Nanobody variants against a Flavobacterium psychrophilum leucine-rich repeat protein

Target sequence, possibly a single domain of the protein: MKKLLFLILIPFLGIAQDFTANRINYTITSSTAPFTVKVARNANFTGAAEIPETVAYNSENYAVTAIGESAFEHCNNLTSVTIPNSVTTIGDYFFSDCTG

Starting nanobody (VHH) sequence: EVQLVESGGGVVQPGGSLRLSCAASGFTSSSDEQYWYRQAAGIERELIAAILGNGALVYVDSVKGRFTISRDNSENTMYLQMNSLRAEDTGLYYCARLHPEYDEYGRLLRVHLSWGQGTLVTVSS

Predicted complex (target, then binder):
Amino acid sequence: MKKLLFLILIPFLGIAQDFTANRINYTITSSTAPFTVKVARNANFTGAAEIPETVAYNSENYAVTAIGESAFEHCNNLTSVTIPNSVTTIGDYFFSDCTG
Amino acid sequence: EVQLVESGGGVVQPGGSLRLSCAASGFTSSSDEQYWYRQAAGIERELIAAILGNGALVYVDSVKGRFTISRDNSENTMYLQMNSLRAEDTGLYYCARLHPEYDEYGRLLRVHLSWGQGTLVTVSS
Repeated sequence: MKKLLFLILIPFLGIAQDFTANRINYTITSSTAPFTVKVARNANFTGAAEIPETVAYNSENYAVTAIGESAFEHCNNLTSVTIPNSVTTIGDYFFSDCTG
Repeated sequence: EVQLVESGGGVVQPGGSLRLSCAASGFTSSSDEQYWYRQAAGIERELIAAILGNGALVYVDSVKGRFTISRDNSENTMYLQMNSLRAEDTGLYYCARLHPEYDEYGRLLRVHLSWGQGTLVTVSS
């Protein structure tokens, strides 16, 4: 029943649901089992980005399976990224030098 | 255009070490992104490490603490130091180089991606 209400909202936006956990932005790529997310855009991220294998959102655990295009754009202060083994897909130029 | 040539692959026992090199020739930029990928039999090519244009280092969990990516811009060469090698590290190792083009407002216009031909690493007793 609750899922029918969200279906009405999803077609209007044309956009997957985004959320932030522990300083990293995610986009839901599957809202049914198996639940999955991708790392979304994280402009101006600073320091170390330690991407977890799973993230919790709305009482559900999502597997982090992808890193989206331009995931860490304009990130002059990014120092390191750790990518979990659950990630099987990495978008082109998911890191871009913001100084150019 | 950029040409990439990997070297340093070979056969090594578990627990051993290897150092891979990726020599670049042609037009390069210090802001280029430089990558190591590997491909085991029956598996898609996977990212293992990278150096971003600002010098930030990227590792996948499976190699973090064992592998070290580095570069020498004066020699146009990137390296992968592989320590504590395991059987699952066996595969064909490719370097890749990505040159991003930005507009005057810093927006990404296009990228140019070049691949090497690969160097084989075999970890077996």

The site on this leucine-rich repeat protein centred on the strand from Ser80 to Ile83 and the loops around it. Binder Leu57, Tyr59 and Asp61 paired backbone to backbone with target Thr79, Val81 and Ile83, while binder CDR3 reached target Tyr93 and Asp97. Residues are numbered sequentially along each chain, not by an antibody scheme. Nothing was measured in a lab: every structure and every outcome was computed.

Round 1 tested G53H/L57N in CDR2. Binder Gly53 had no stable contact, and Leu57 shared backbone hydrogen bonds with target Thr79 and Val81. Introducing the pair gave a decline in predicted binding. The variant could not be placed reliably on the target, so the cause remained open.

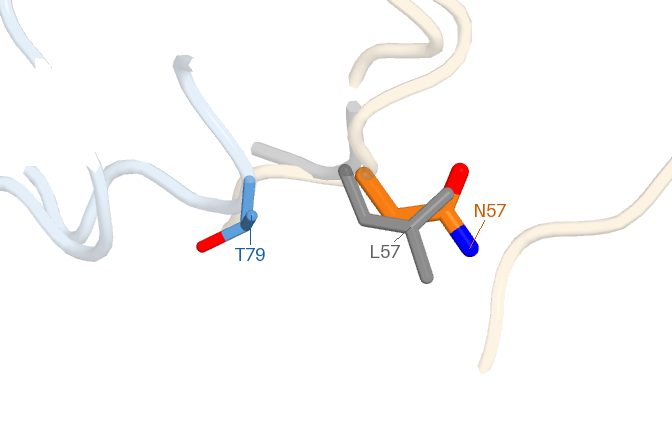
L57N near target Thr79, with the variant laid onto the parent's pose, the old side chain in gray, the new one in orange and target residues in blue. Only one of the repeated predictions is pictured each time, with dashes for its possible hydrogen bonds; a bond that most other predictions lack is treated as absent in the text.

Round 2 examined N54I/Y59N, also in CDR2. Binder Asn54 had hydrogen-bonded to the backbone of target Cys75, Asn76 and Leu78, and Tyr59 had paired with target Val81 and Ile83. Predicted binding was diminished, and no dependable pose emerged. An isoleucine side chain cannot form hydrogen bonds, which may have contributed, but the mutations were not separated.

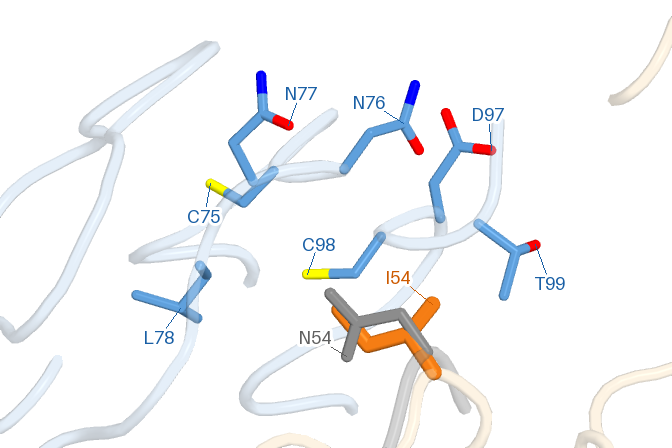
N54I beside target Cys75 to Leu78 and Asp97 to Thr99.

In round 3, Y35F/N54F changed binder Tyr35, a CDR1 residue without a lasting contact, along with Asn54 and its bonds to the target backbone. The binder bearing both was predicted to stick worse than the parent sequence. Its placement was uncertain. Loss of the asparagine amide was again a plausible cost, though an effect of Phe35 could not be excluded.

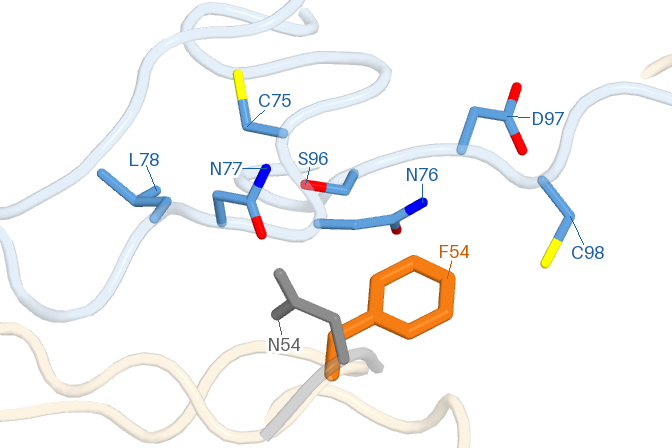
N54F beside target Cys75 to Leu78 and Ser96 to Cys98.

Round 4 put aromatic rings into CDR2 with G53Y/V58F. Binder Gly53 had no regular partner, whereas Val58 rested against target Val81, Ile83 and Phe95. The result was a drop in computed binding, with no trustworthy pose. Either ring might have crowded the interface.

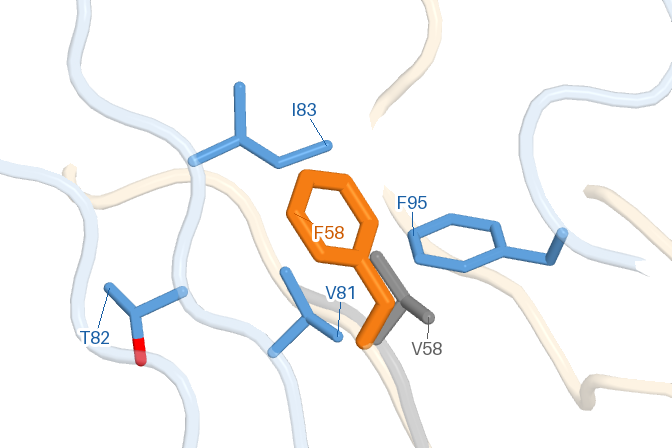
V58F near target Val81, Thr82, Ile83 and Phe95, with the variant laid onto the parent's pose.

Round 5 looked at S31H/E33F in CDR1, where binder Ser31 made no consistent contact and Glu33 only grazed target Phe95, Ser96 and Asp97. Modelled binding was weakened. The complex was too uncertain to interpret, and the sparse original contacts offered no explanation.

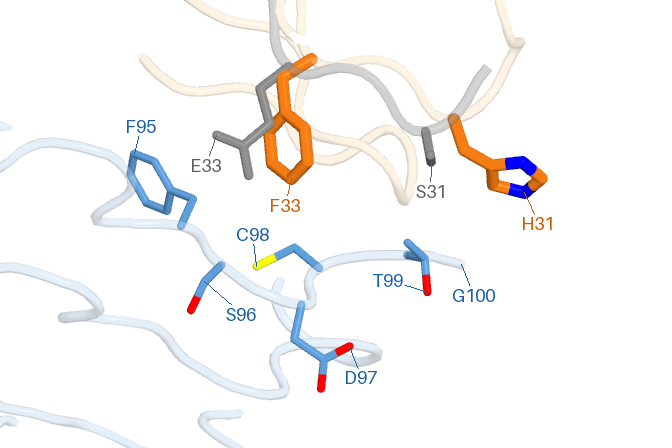
S31H/E33F beside target Phe95 to Gly100.

Round 6 tried Y59M alone, at the CDR2 residue whose backbone paired with target Val81 and Ile83. This binder was expected to stick about as well as the parent sequence, which was retained. Met59 kept the pairing, suggesting that the backbone mattered more here than the ring. The pose shifted, however, and the hydrogen bonds from binder Asn54 to target Asn76 and from binder Tyr102 to target Asp97 were lost.

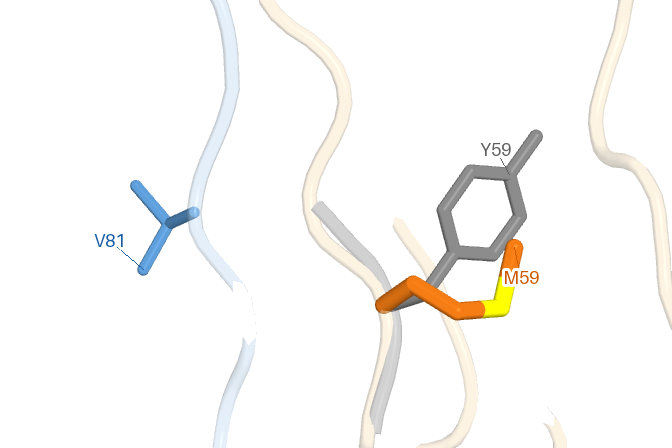
Y59M next to target Val81.

Round 7 brought in G53Y/L57F, replacing the uninvolved binder Gly53 and the Leu57 that paired with target Thr79 and Val81. Predicted binding declined, and no clear pose was found. Every variant with a large residue at 53 had fared poorly, perhaps because the loop needed glycine's small size or flexibility, but each also carried a second mutation.

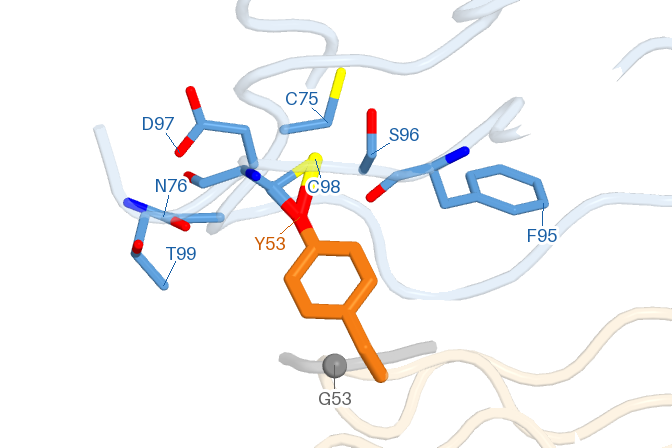
G53Y near target Cys75, Asn76 and Phe95 to Thr99.

Round 8 examined V58W, enlarging the binder valine that lay against target Val81, Ile83 and Phe95. Computed binding was essentially unaffected, and the mutation was not kept. The nanobody took a different pose, in which Trp58 had no stable contact. The tie was therefore no evidence that tryptophan fitted the original hydrophobic patch.

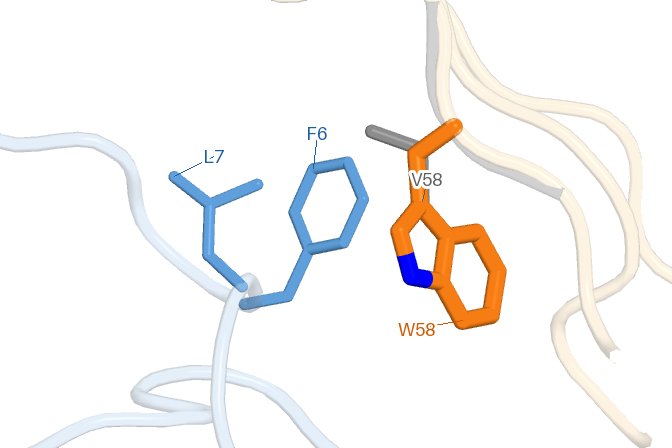
V58W with target Phe6 and Leu7, with the old binder laid onto the new pose.

Round 9 combined N54L/V111R. Binder Asn54 had bonded to the backbone of target Cys75, Asn76 and Leu78, and Val111 in CDR3 had leaned on target Tyr93. The variant was predicted to stick better than the parent sequence and took its place. In a shifted pose, Leu54 lay against target Asn76 and Cys98, and Arg111 formed a salt bridge with target Asp97, whose backbone lost its bond to binder Tyr102. The new charge pair was a plausible source of the gain, although this round could not apportion credit.

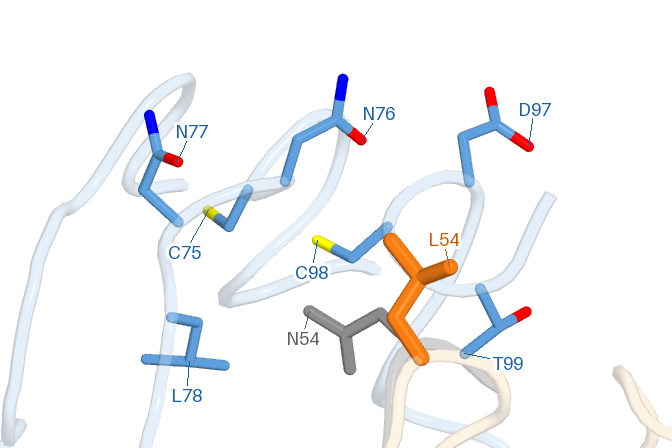
N54L beside target Cys75 to Leu78 and Asp97 to Thr99.

Round 10 added E33P/L113I to the new parent sequence, in which binder Glu33 touched target Phe95 and Leu113 in CDR3 had no steady partner. There was no real shift in predicted binding, so the pair was set aside. Pro33 met target Ser96, and Ile113 remained unengaged. Binder Arg111 gained contact with target Tyr93 while the backbone of binder Ser62 lost a hydrogen bond to target Asn85, changes that may have offset each other.

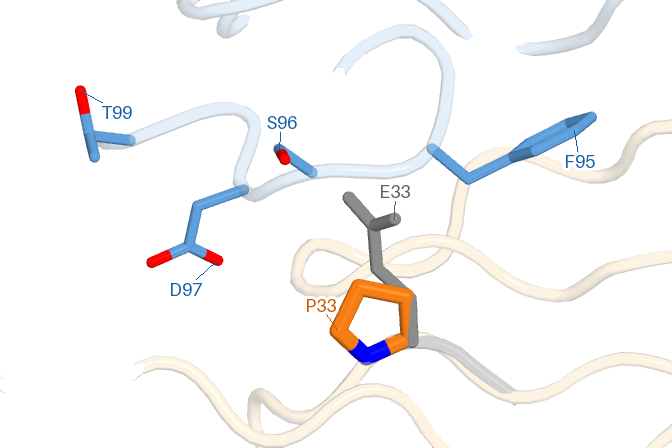
E33P near target Phe95, Ser96, Asp97 and Thr99.

Round 11 examined S31Q/V58I. Binder Ser31 had no lasting contact, and Val58 now sat against target Val81 and Ile83. Predicted binding was diminished. Gln31 brushed target Asp97, and Ile58 reached target Phe95 as well as the valine's partners. Binder Tyr102 also gained a hydrogen bond to target Asp97, and binder Arg111 met target Tyr93. These added contacts did not explain the decline.

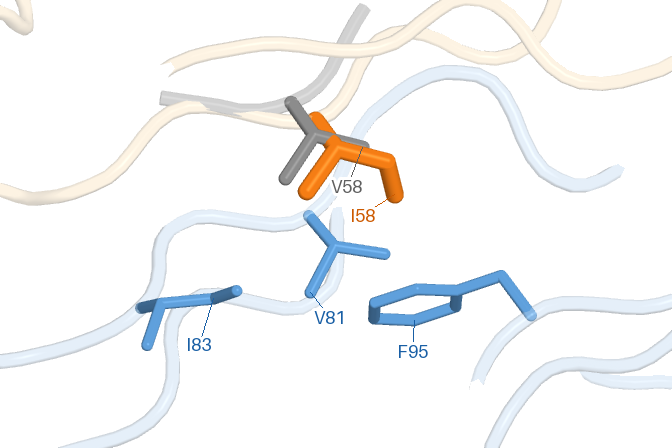
V58I among target Val81, Ile83 and Phe95.

Round 12 tested E33P/L113R, again replacing binder Glu33, which touched target Phe95, and the unengaged Leu113. This binder was expected to hold the target better than the parent sequence and was carried forward. Pro33 only skimmed Phe95, while Arg113 hydrogen-bonded to the backbone of target Asp92. Binder Arg111 gained contact with target Tyr93 and a hydrogen bond to Ser96, and binder Ser62 lost its bond to target Asn85. The variant differed from that of round 10 only at 113, pointing to the arginine, whose length and charge probably suited this acidic loop.

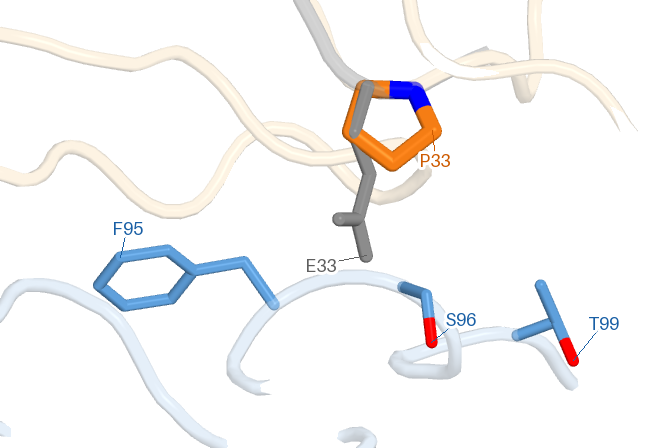
E33P near target Phe95, Ser96 and Thr99.

Round 13 introduced P33Y at the CDR1 proline that lightly touched target Phe95. What followed was a decline in modelled binding. Tyr33 settled against Phe95, binder Leu52 reached target Phe94, and binder Arg113 formed a salt bridge with target Asp92. However, binder Leu47 and Val58 lost their respective contacts with target Ile90 and Phe95, and binder Arg111 lost its bond to target Ser96. Accommodating the ring may have cost more useful packing elsewhere.

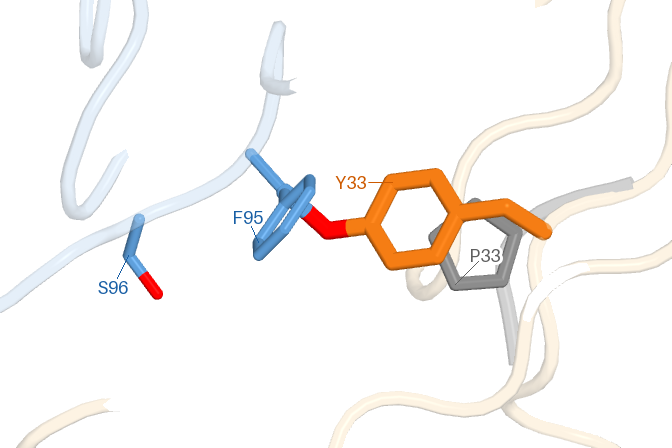
P33Y beside target Phe95 and Ser96.

Round 14 examined L54N, at the CDR2 leucine lying against target Asn76, Cys98 and Thr99. Predicted binding was enhanced, and the variant became the parent sequence. Asn54 again hydrogen-bonded to the backbone of target Cys75, Asn76 and Leu78, stayed against Cys98 and Thr99, and paired its own backbone with that of Cys98. An amide apparently suited these exposed backbone groups better than a hydrocarbon did. The gain came despite the loss of a salt bridge from binder Lys64 to target Glu50 and of the bond from binder Arg111 to target Ser96. It also suggested that V111R had driven the improvement in round 9.

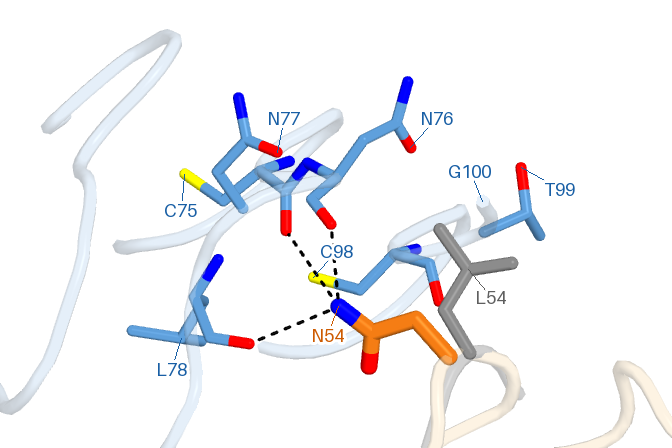
L54N beside target Cys75 to Leu78 and Cys98 to Gly100.

Round 15 tried S31G, removing a CDR1 side chain at a position that just reached target Thr99. The binder bearing it was predicted to stick about as well as the parent sequence, which stayed in place. Gly31 made no stable contact, consistent with a position at the rim of the interface.

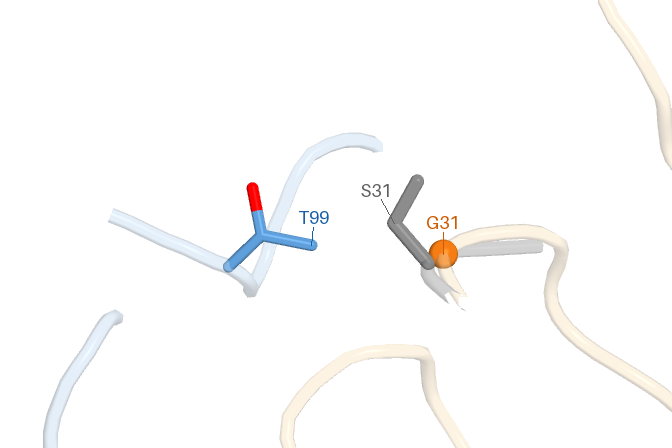
S31G near target Thr99.

Round 16 introduced L52Y in CDR2, where binder Leu52 nestled against target Phe95 and Cys98. The outcome was a steep fall in predicted binding. Tyr52 contacted target Phe94 and Phe95, and binder Asn54 lost its hydrogen bonds to target Asn76 and Leu78. The larger ring probably pushed the neighbouring asparagine out of position.

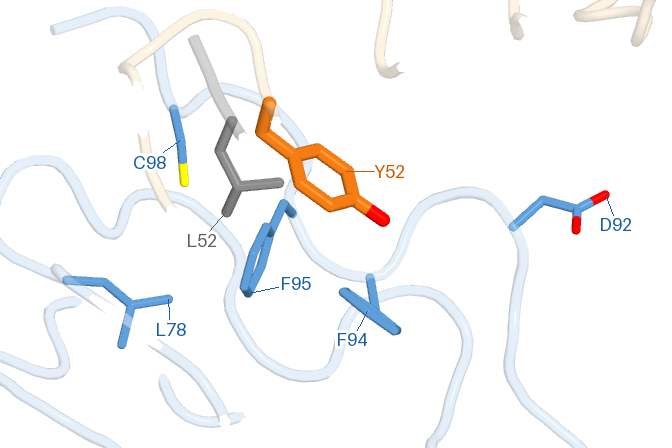
L52Y among target Leu78, Asp92, Phe94, Phe95 and Cys98.

Round 17 examined L52V/V58W. Binder Leu52 had touched target Phe95 and Cys98, and binder Val58 had touched target Val81, Ile83 and Phe95. Computed binding was greatly diminished, and the nanobody had no reliable placement. Shortening one side chain and enlarging the other may have spoiled the fit around Phe95. Although V58W had been neutral in round 8, that was with another parent sequence and a changed pose, so L52V could not be singled out.

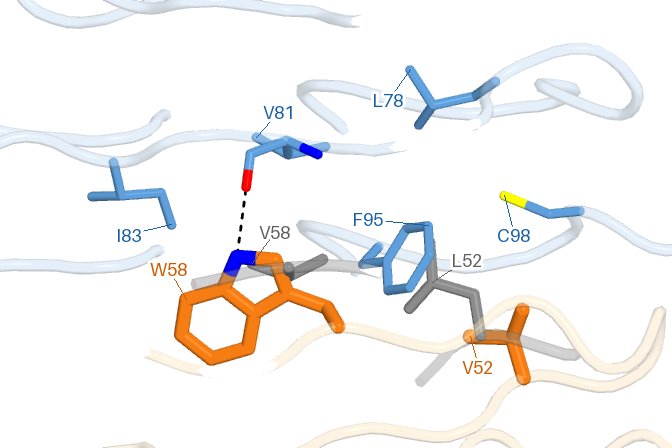
L52V/V58W among target Leu78, Val81, Ile83, Phe95 and Cys98.

Round 18 tested V58Y alone, at the same binder valine facing target Val81, Ile83 and Phe95. This binder was predicted to stick far worse than the parent sequence. No credible pose was available to inspect, but a large ring with a polar hydroxyl was probably a poor match for this close-fitting hydrophobic patch.

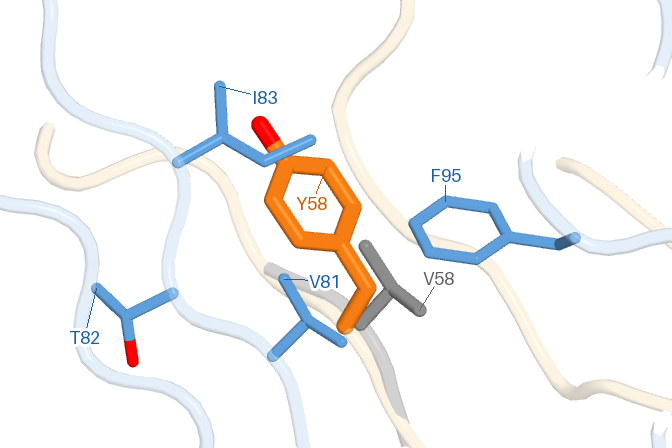
V58Y near target Val81, Thr82, Ile83 and Phe95, with the variant laid onto the parent's pose.

Round 19 combined S31G/L98F. Binder Ser31 had glancing contact with target Thr99, as did Leu98 in CDR3 with target Tyr93 and Ser96. The pair produced no appreciable shift in predicted binding and was not adopted. Neither new residue held a contact, suggesting that both were peripheral. Binder Leu47 gained contact with target Phe94, and binder Arg113 a salt bridge with target Asp92, without evident benefit.

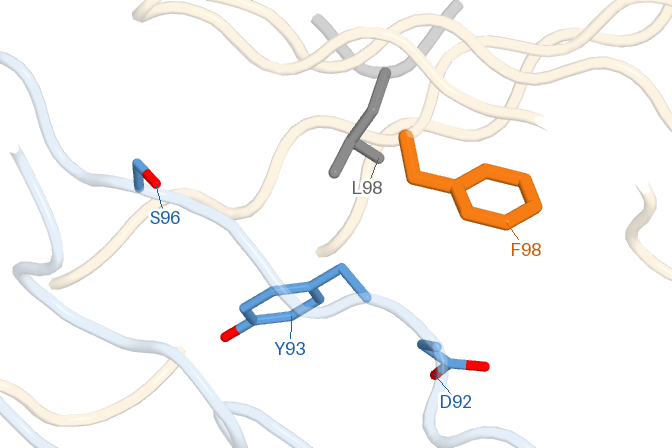
L98F near target Asp92, Tyr93 and Ser96.

The best design overall came from round 14 and differed from the start by E33P/V111R/L113R. Its predicted binding was far better than that of the starting nanobody, and its interface was modelled with moderate confidence.

Final nanobody sequence: EVQLVESGGGVVQPGGSLRLSCAASGFTSSSDPQYWYRQAAGIERELIAAILGNGALVYVDSVKGRFTISRDNSENTMYLQMNSLRAEDTGLYYCARLHPEYDEYGRLLRRHRSWGQGTLVTVSS

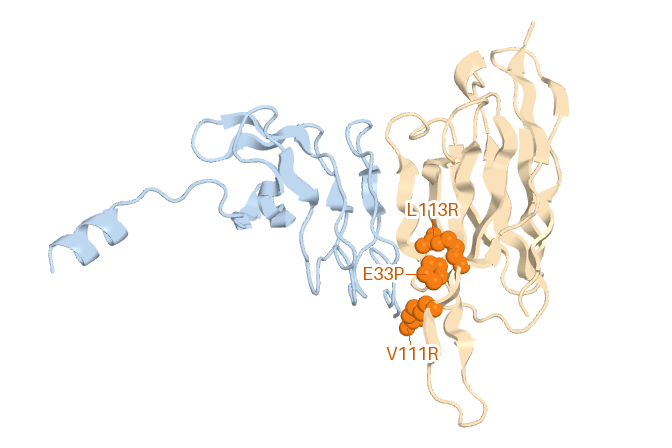
The whole final complex, with the target in pale blue, the binder in pale orange and the side chains of E33P/V111R/L113R as orange spheres.

Taken together, the predictions favoured a binder that ran its backbone along the target strand through positions 57, 59 and 61, with methionine tolerated in place of tyrosine at 59. They preferred asparagine at 54, bonding to the backbone of target Cys75, Asn76 and Leu78. They also favoured modest aliphatic side chains around target Phe95, namely leucine at 52 and valine at 58, the latter also covering target Val81 and Ile83. Binder Leu47, Ala56, Val60 and Lys64 supplied further contacts but were never varied.

In CDR3, the predictions favoured arginine at 111, beside target Tyr93 and Asp97, and at 113, although contact between Arg113 and target Asp92 came and went and was not steady in the final model. They argued against aromatic residues at binder positions 33, 52 and 58 and against hydrophobic replacements for Asn54. On weaker evidence, drawn only from paired mutations, they also favoured leaving Gly53 and Leu57 alone.